Client: My target is CsgH from Cupriavidus, a chaperone of curli-like amyloid fiber formation. The site is a patch of strands and their neighboring loops.

The target sequence is: MQADMNLQVWLDIQSANGTAQIAPYVASAHEAELQYEVKVSTRSGNAASSAAQAGTVHVVPGQPVRVSTLTVAPHPAAVCEVGLVLRQGMTVLGRYKLDCSGRK

The starting nanobody is: QVQLVESGGGLVQPGGSLRLSCVDSRSISDVVAMNWYRQAPGKERELVAALYGDSITYYADSVKGRFTISRDNAKNTVYLQMRDLKPEDTAVYYCNLDYRYGDPDGPWGQGTQVTVSS

Co-folded model of the target and the binder:
Amino acid sequence: MQADMNLQVWLDIQSANGTAQIAPYVASAHEAELQYEVKVSTRSGNAASSAAQAGTVHVVPGQPVRVSTLTVAPHPAAVCEVGLVLRQGMTVLGRYKLDCSGRK
Amino acid sequence: QVQLVESGGGLVQPGGSLRLSCVDSRSISDVVAMNWYRQAPGKERELVAALYGDSITYYADSVKGRFTISRDNAKNTVYLQMRDLKPEDTAVYYCNLDYRYGDPDGPWGQGTQVTVSS
């Protein structure tokens, strides 16, 4: 069995100039090279959109990595979700669904 | 100059407690990671506790259950509460803050010595 990396993920959401900057962060208890796939999905009424990005990040303990920066226009009724898949080689270490809809 | 300052270390007997403090002149509301490291003589610096984002914590196995990291945004201060201290906790303790848009090699303080001996 592969070792538990103790991965932690979250979204950092910062609002400025009528837009929201959404950044997924990854922290690891161990130094690692990780492959990521991130997809942001939005839905407002009958309209839906998505964008995807993939790459590699190097993570060291104590230094969370900003995986990507995504800009969305805030819409009060919009549903927003970030999907994140983290891999090491061909092994999936985690799949995450993170809410980026409007803040309460 | 901006400088990170650790304090609260000292000499304590096994089983004792200390609370370390870390103050930075910059606002800690812009911090994505708040870290406590320690370095004992002849050893590499190791991460012992971290607070990521708003509330996600990490603790090294050797300190889990005994150490607690926290922050006070009003005082712009990060804390490490250490309980049930053991001789193997003897080290210089360093705070390091990772800012959202800052240099990942941000400033290091001089550290604070913790000595646990009977």
């Amino acid at each position: 069995m592969q070792a538990d990396m103790n991965l932690q993920v979250w979204l950092d959401i910062q609002s400025a100039n009528g837009t929201a900057q959404i950044a997924p962060y990854v922290a690891s208890a161990h130094e690692a090279e990780l492959q990521y796939e991130v997809k942001v999905s939005t839905r407002s009424g009958n309209a839906a959109s998505s964008a995807a990005q993939a790459g590699t990040v190097h993570v060291v303990p104590g230094q969370p990595v900003r995986v990507s920066t995504l800009t969305v226009a805030p819409h009060p009724a919009a549903v927003c979700e970030v999907g994140l898949v983290l891999r090491q080689g061909m092994t999936v270490l985690g799949r995450y669904k993170l809410d980026c809809s409007g803040r309460k | 100059q901006v400088q990170l300052v650790e304090s609260g270390g000292g000499l304590v007997q096994p089983g004792g407690s200390l609370r370390l403090s870390c103050v930075d002149s910059r606002s800690i509301s812009d911090v994505v990671a708040m870290n406590w490291y320690r370095q004992a003589p002849g050893k590499e610096r190791e991460l012992v506790a971290a607070l990521y984002g708003d509330s996600i914590t990490y603790y090294a196995d050797s300190v889990k259950g005994r150490f607690t990291i926290s922050r006070d945004n009003a005082k712009n201060t990060v804390y490490l509460q250490m309980r049930d201290l053991k001789p193997e906790d003897t080290a210089v303790y360093y705070c390091n803050l990772d800012y959202r848009y800052g240099d990942p090699d941000g400033p290091w303080g001089q550290g604070t010595q913790v000595t646990v001996s009977s």

How do they meet?

Consultant: All structures and binding effects here are computed, not measured. Numbering runs sequentially along each chain, not by an antibody scheme.

In the binder's CDR2, Y52 lies against target W10, A27, G62 and P64. Binder N35 and Y52 hydrogen-bond to the backbone of target G62, and framework L47 rests on the same loop. In CDR3, R100 forms a salt bridge with target D12. This design is our baseline until something improves on it.

Client: Would V32M+I56V+Y99I make the binder better?

Consultant: Probably not; it is predicted to be far worse. In the baseline, binder V32 touches target Y25, binder I56 touches target Q8 and W10, and binder Y99 has no steady partner. The variant cannot be placed reliably, so the contacts single out no mutation.

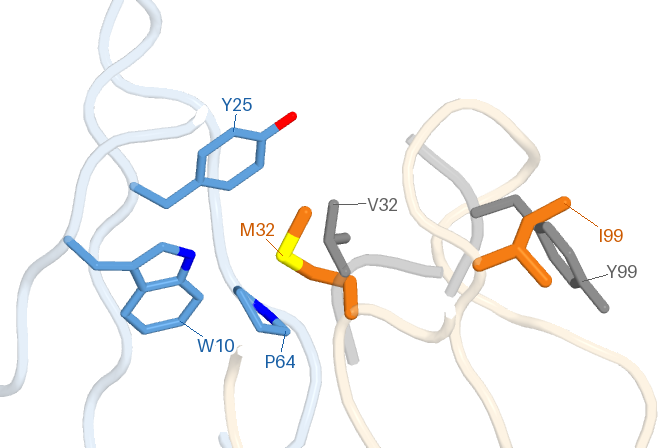
V32M and Y99I near target W10, Y25 and P64, with old side chains in gray, new ones in orange and target residues in blue. Each close-up shows one of several predicted models, with close polar atoms joined by dashes; the discussion ignores those that don't recur across predictions.

Client: What does V32M+S55T+Y99I do to affinity?

Consultant: It lowers predicted affinity sharply. Binder I56 is retained, and the added methyl goes on binder S55, which has no stable target contact. There is again no dependable pose, which casts suspicion on the two shared mutations.

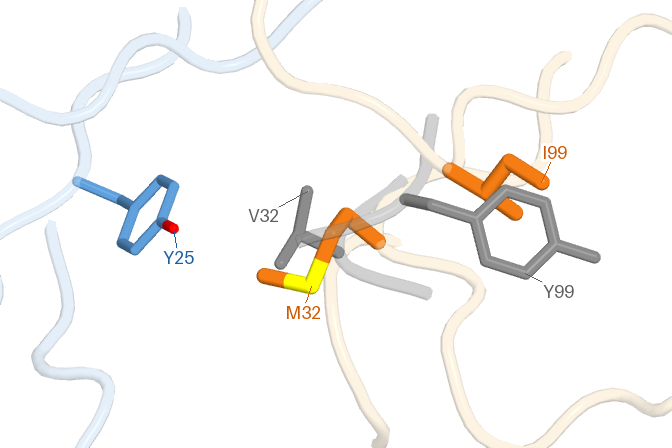
V32M and Y99I with target Y25.

Client: Does binding get worse or better with Y99I alone?

Consultant: Worse, by the prediction, and the pose becomes uncertain. Binder Y99 has no steady contact to lose, so contacts do not explain this. Perhaps a beta-branched residue in place of the ring alters the shape of CDR3.

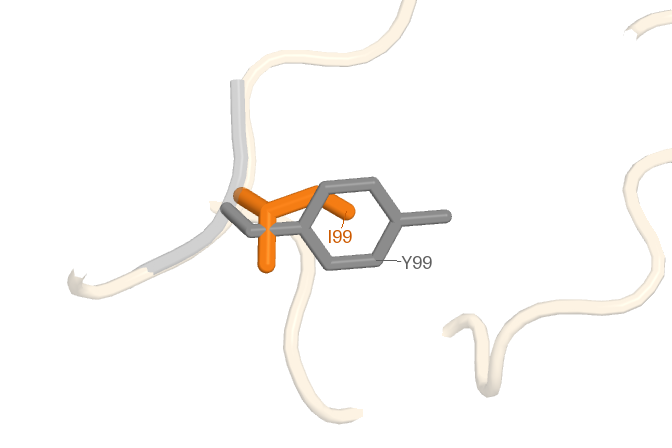
Y99I, with no target residue close enough to be drawn.

Client: Does V32M alone damage the interface?

Consultant: Yes, binding is expected to suffer. The compact CDR1 valine sits against target Y25, while the longer, more flexible methionine yields no trustworthy placement and may fit that spot poorly. Each shared mutation thus hurts this baseline, though less than either triple.

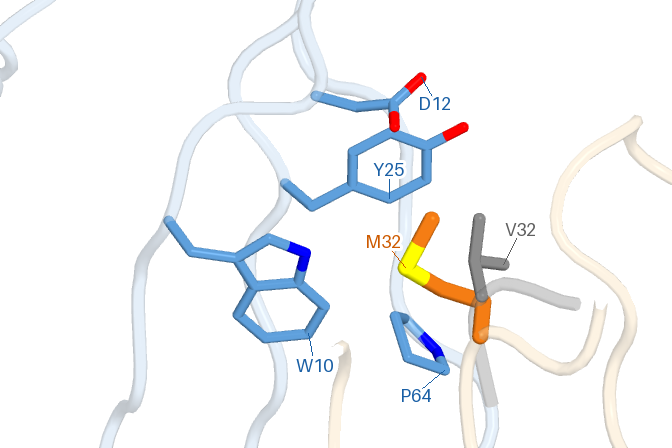
V32M with target W10, D12, Y25 and P64.

Client: Would G53L+D98E+R100K make a better binder?

Consultant: Probably not; the prediction is much worse. Binder G53 only grazes target W10, and binder D98 grazes target G62 to P64, so larger residues might crowd them. Lysine keeps the charge of binder R100 but lacks the guanidinium that pairs with target D12. Without a settled pose, these possibilities stay unresolved.

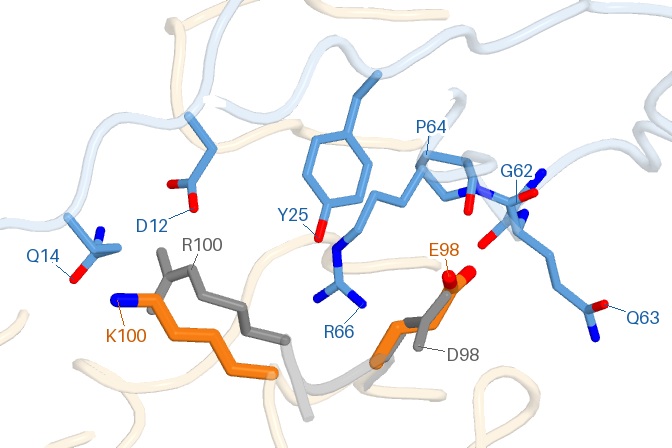
R100K and D98E laid onto the baseline pose, with target D12, Q14, R66 and G62 to P64.

Client: How does Y52R+Y58V+R100T affect affinity?

Consultant: Computed affinity falls steeply. The binder gives up the Y52 ring beside target W10, the Y58 ring on target A29, and the charge facing target D12. No convincing complex emerges, and any of those losses could contribute.

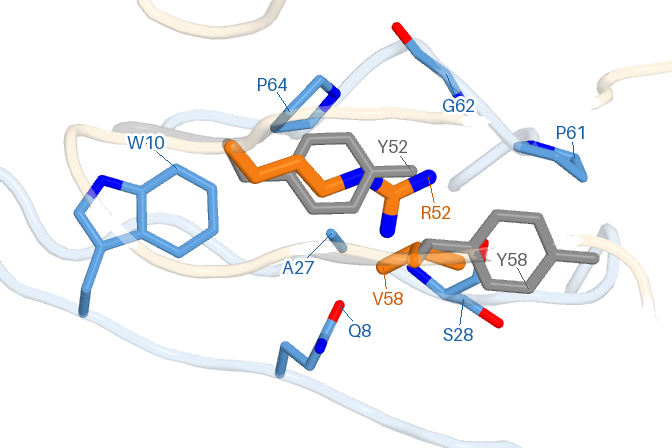
Y52R and Y58V laid onto the baseline pose, with target Q8, W10, A27 and P64.

Client: Is binding worse or better with Y52H?

Consultant: Far worse, as modelled, with no reliable pose. Histidine is aromatic but smaller and more polar. It probably cannot span the surface from target W10 to P64 while also reaching the backbone of target G62.

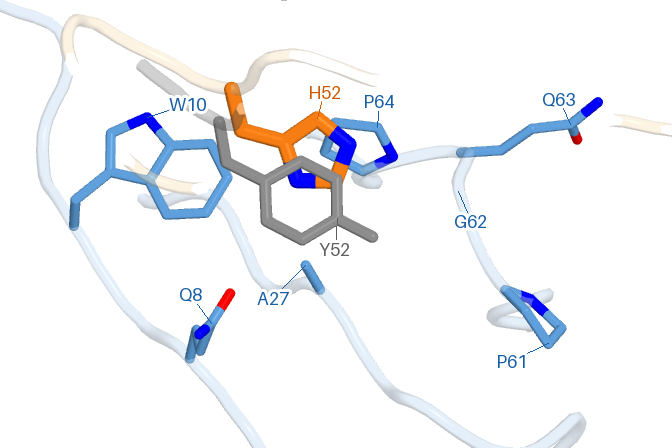
Y52H with target W10, A27, G62 and P64.

Client: Can you tell me whether A33L+Y52T+T57A harms the interface?

Consultant: Yes, predicted binding suffers badly, and the placement is unclear. Leucine may be too bulky where binder A33 meets target P64, and threonine removes the ring at binder 52. Binder T57 bonds to target Q8 through its backbone, which alanine could in principle still do.

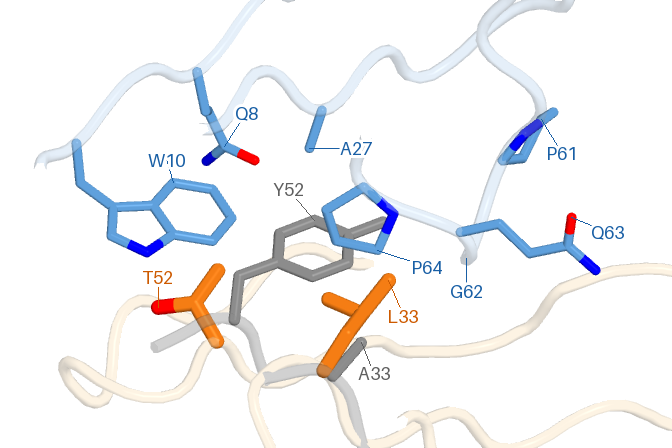
Y52T and A33L laid onto the baseline pose, with target W10, A27, G62 and P64.

Client: Would Y52W improve the binder?

Consultant: Probably not; it is computed to be worse, though less so than histidine. Tryptophan offers a broad aromatic face but has a different shape and no hydroxyl. With no firm pose, I can only infer that ring area does not replace tyrosine's fit and its bond to target G62.

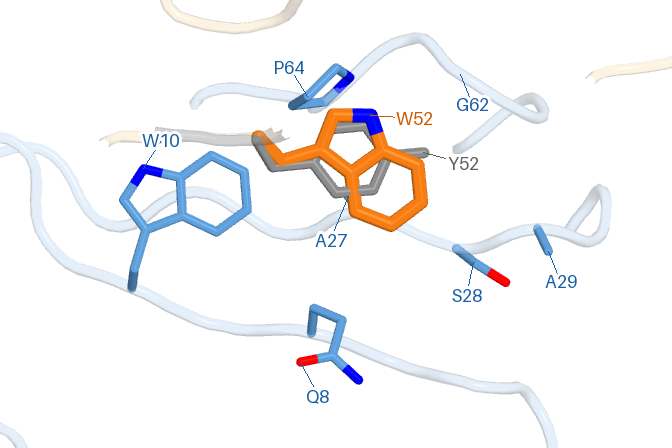
Y52W with target Q8, W10, A27 and G62.

Client: What does Y58G do to affinity?

Consultant: It greatly lowers the expected affinity. Binder Y58 covers target A29, and glycine removes that side chain while making the backbone more flexible. Either effect could explain why the binder finds no clear position.

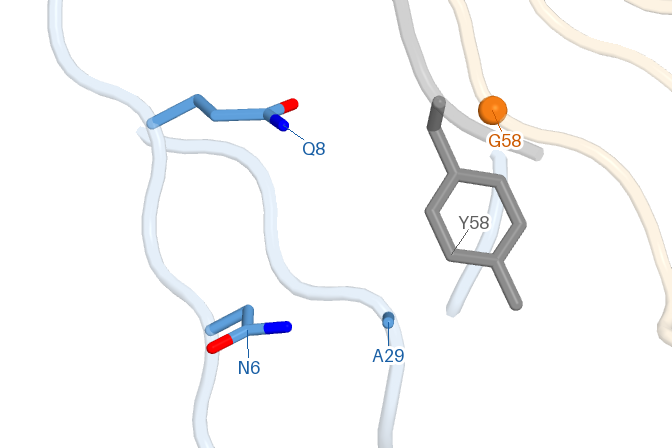
Y58G with target N6, Q8 and A29.

Client: Does binding get worse or better with P104G?

Consultant: Most likely neither; the prediction is about the same. Binder P104 only brushes target Q63, whereas glycine makes a backbone hydrogen bond to it. Added loop flexibility may offset that bond. The mutation is not carried forward.

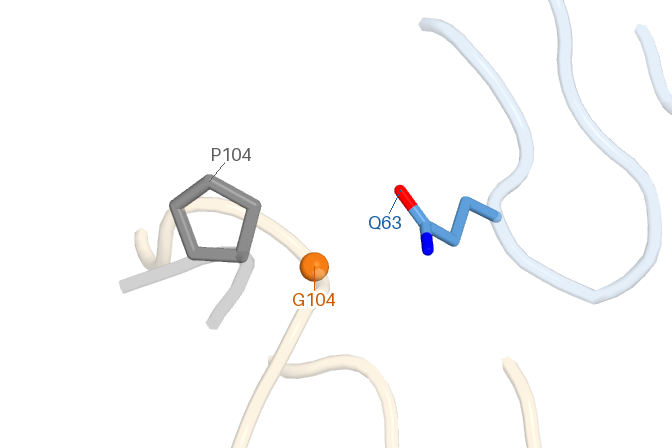
P104G with target Q63.

Client: Does Y52F+D98F+R100G damage the interface?

Consultant: Yes, modelled binding suffers, and the pose is doubtful. Phenylalanine keeps the ring at binder 52 but drops the hydroxyl, the likely link to target G62. Binder 98 becomes bulky and nonpolar, and binder 100 can no longer pair with target D12. Their separate effects are unknown from this design.

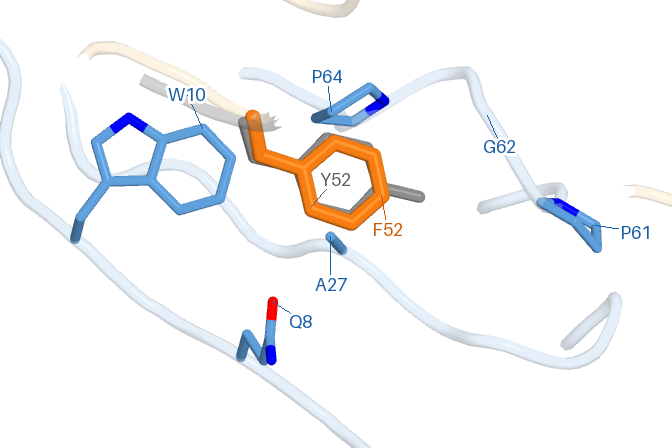
Y52F with target W10, A27, G62 and P64.

Client: Would R100G by itself make the binder better?

Consultant: Probably not; it is predicted to be far worse, with no secure placement. Glycine cannot reproduce arginine's packing on target D12 and Q14, or its salt bridge. The preceding triple fares less badly, so its other mutations may partly compensate.

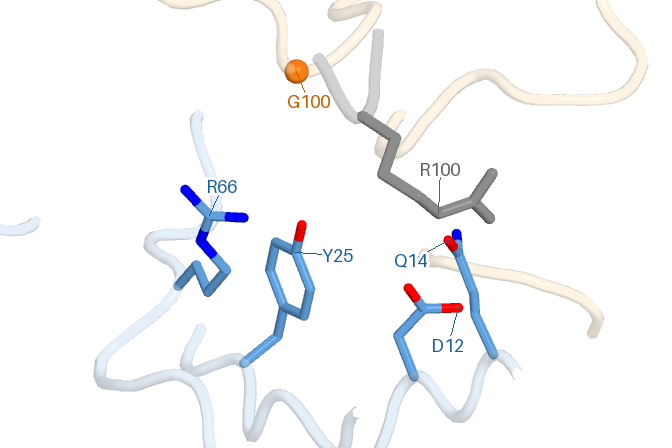
R100G with target D12, Q14, Y25 and R66.

Client: And what does R100A do to affinity?

Consultant: It also lowers computed affinity severely and leaves the pose unresolved. Alanine is less flexible than glycine and could still offer a backbone bond to target R66. That suggests this baseline depends on the arginine side chain itself.

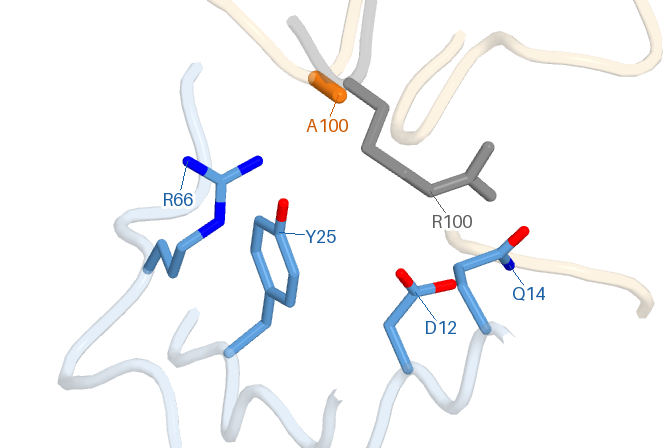
R100A laid onto the baseline pose, with target D12, Q14, Y25 and R66.

Client: Is binding worse or better with Y52V?

Consultant: Much worse, the prediction says, and no credible pose appears. Valine is hydrophobic but short, with no side-chain donor for target G62. Together with histidine and tryptophan, it suggests that binder 52 needs tyrosine's particular reach and shape.

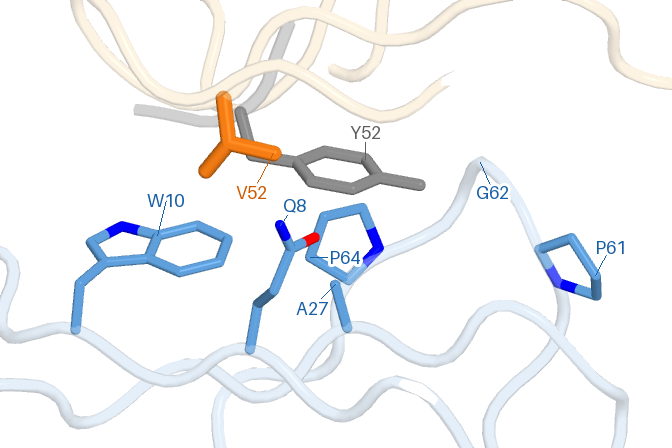
Y52V laid onto the baseline pose, with target W10, A27, G62 and P64.

Client: Would Y58W+D98G+R100K hurt the interface?

Consultant: Yes, binding is predicted to weaken. The binder's ring facing target A29 grows, CDR3 gains a flexible glycine, and lysine replaces the arginine at target D12. The complex is too uncertain to divide the blame, and the starting design remains the baseline.

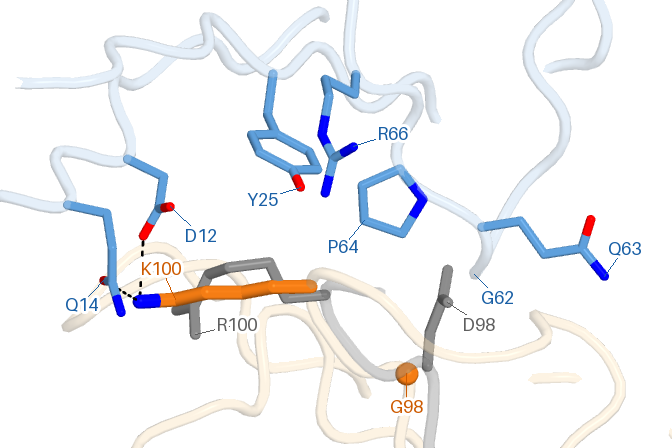
R100K and D98G with target D12, Q14, P64 and R66.

Client: Would D98P make the binder better?

Consultant: Probably, yes; predicted binding improves, and this becomes the baseline. Aspartate only skims target G62, Q63 and P64, while proline packs against target P64. A nonpolar ring plausibly suits that neighbor better than a charge does, and it may also stiffen CDR3.

The pose shifts as well. Binder V32 moves from target Y25 to Q8 and W10. Binder Y52 gains packing on target Q8 and loses it on G62, and binder A33 leaves target P64.

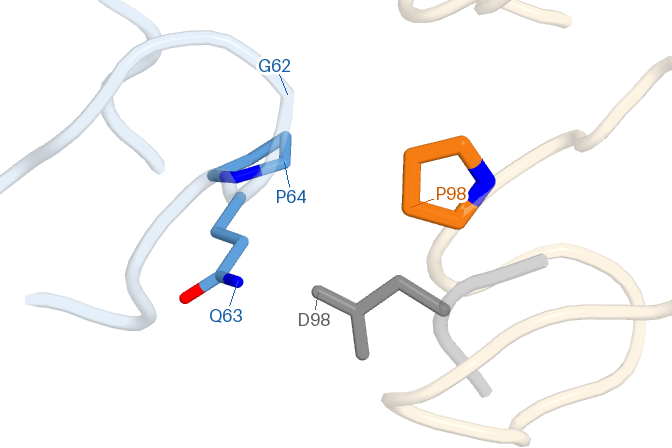
D98P with target G62, Q63 and P64.

Client: What does adding D30N+I56V+Y99I do to affinity?

Consultant: It raises predicted affinity, and all three join the baseline. Binder 30 loses a charge but has no steady contact either way. In the shifted pose, binder I56 touches target N6, L7 and Q8, and valine keeps only N6. Binder Y99 now lies on target Y25 and P64; isoleucine retains both but loses a hydrogen bond to the P64 backbone.

These contacts do not explain the gain, and no single mutation can take credit. Y99I hurts the starting design yet belongs to an improvement here, so its effect may depend on the pose or the accompanying mutations.

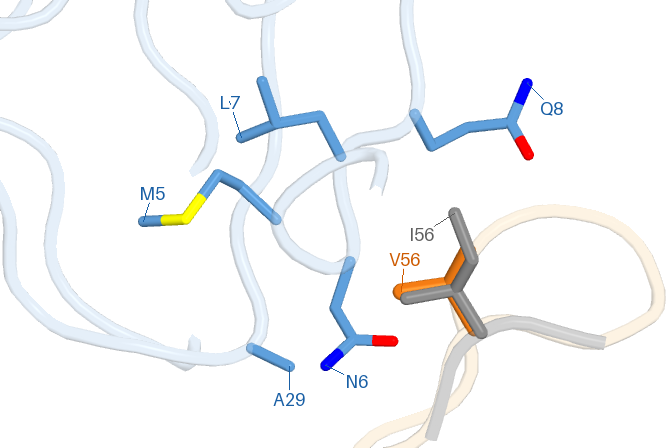
I56V with target N6, L7, Q8 and A29.

Client: Does binding get worse or better with N30G+V56L+P98R?

Consultant: Worse, as predicted, so the baseline stands. Binder 30 still has no steady partner, leucine at binder 56 meets target W10 instead of N6, and arginine at binder 98 meets target Q63 instead of P64.

The pose moves and restores some starting contacts: binder V32 trades target W10 for Y25, binder A33 regains target P64, and binder Y52 regains target W10. Meanwhile binder Y52 loses target S28, and binder Y58 loses target P61. Removing the proline may undo its earlier shift, but this design does not isolate that.

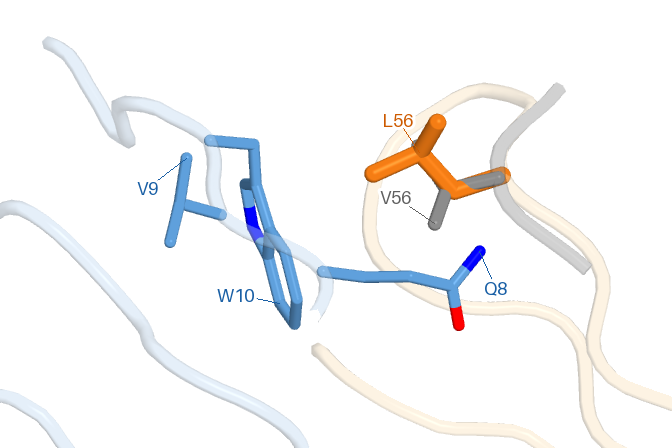
V56L with target Q8, V9 and W10, the old binder laid onto the new pose.

Client: Which design is best overall?

Consultant: The one carrying D30N+I56V+D98P+Y99I. It is predicted to bind far better than the start, with moderate confidence in its interface.

Its sequence is: QVQLVESGGGLVQPGGSLRLSCVDSRSISNVVAMNWYRQAPGKERELVAALYGDSVTYYADSVKGRFTISRDNAKNTVYLQMRDLKPEDTAVYYCNLPIRYGDPDGPWGQGTQVTVSS

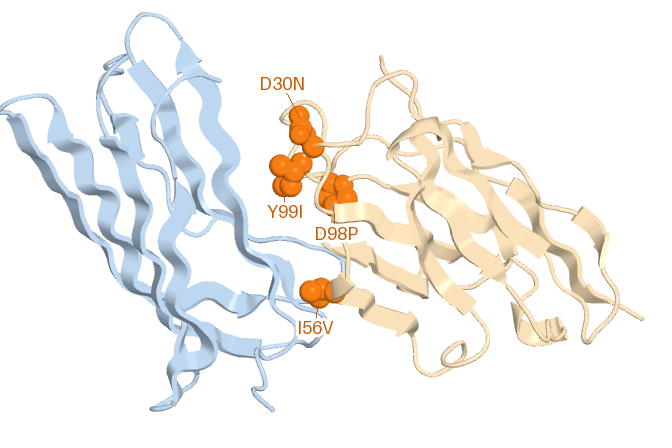
The whole final complex, with the target pale blue, the binder pale orange and side chains that differ from the start as orange spheres.

Client: So what does this target want from a binder?

Consultant: The predictions favor compact nonpolar side chains around target P64: proline at binder 98, the only gain traced to one mutation, beside I99, which also covers target Y25. They favor tyrosine at binder 52, against target Q8, A27 and S28 and bonded to the G62 backbone, and tyrosine at binder 58, over target A29 and P61. Small hydrophobic residues suit binder 32, on target Q8 and W10, and binder 56, on target N6. Binder N35 and L47 also hold the target's G62 loop, though neither is varied.

They disfavor replacing binder Y52, stripping Y58 to glycine, or lengthening V32 to methionine, all judged on the starting design. Binder R100 matters greatly there too, yet it is not among the final contacts, so a position's needs should be reconsidered whenever the pose moves.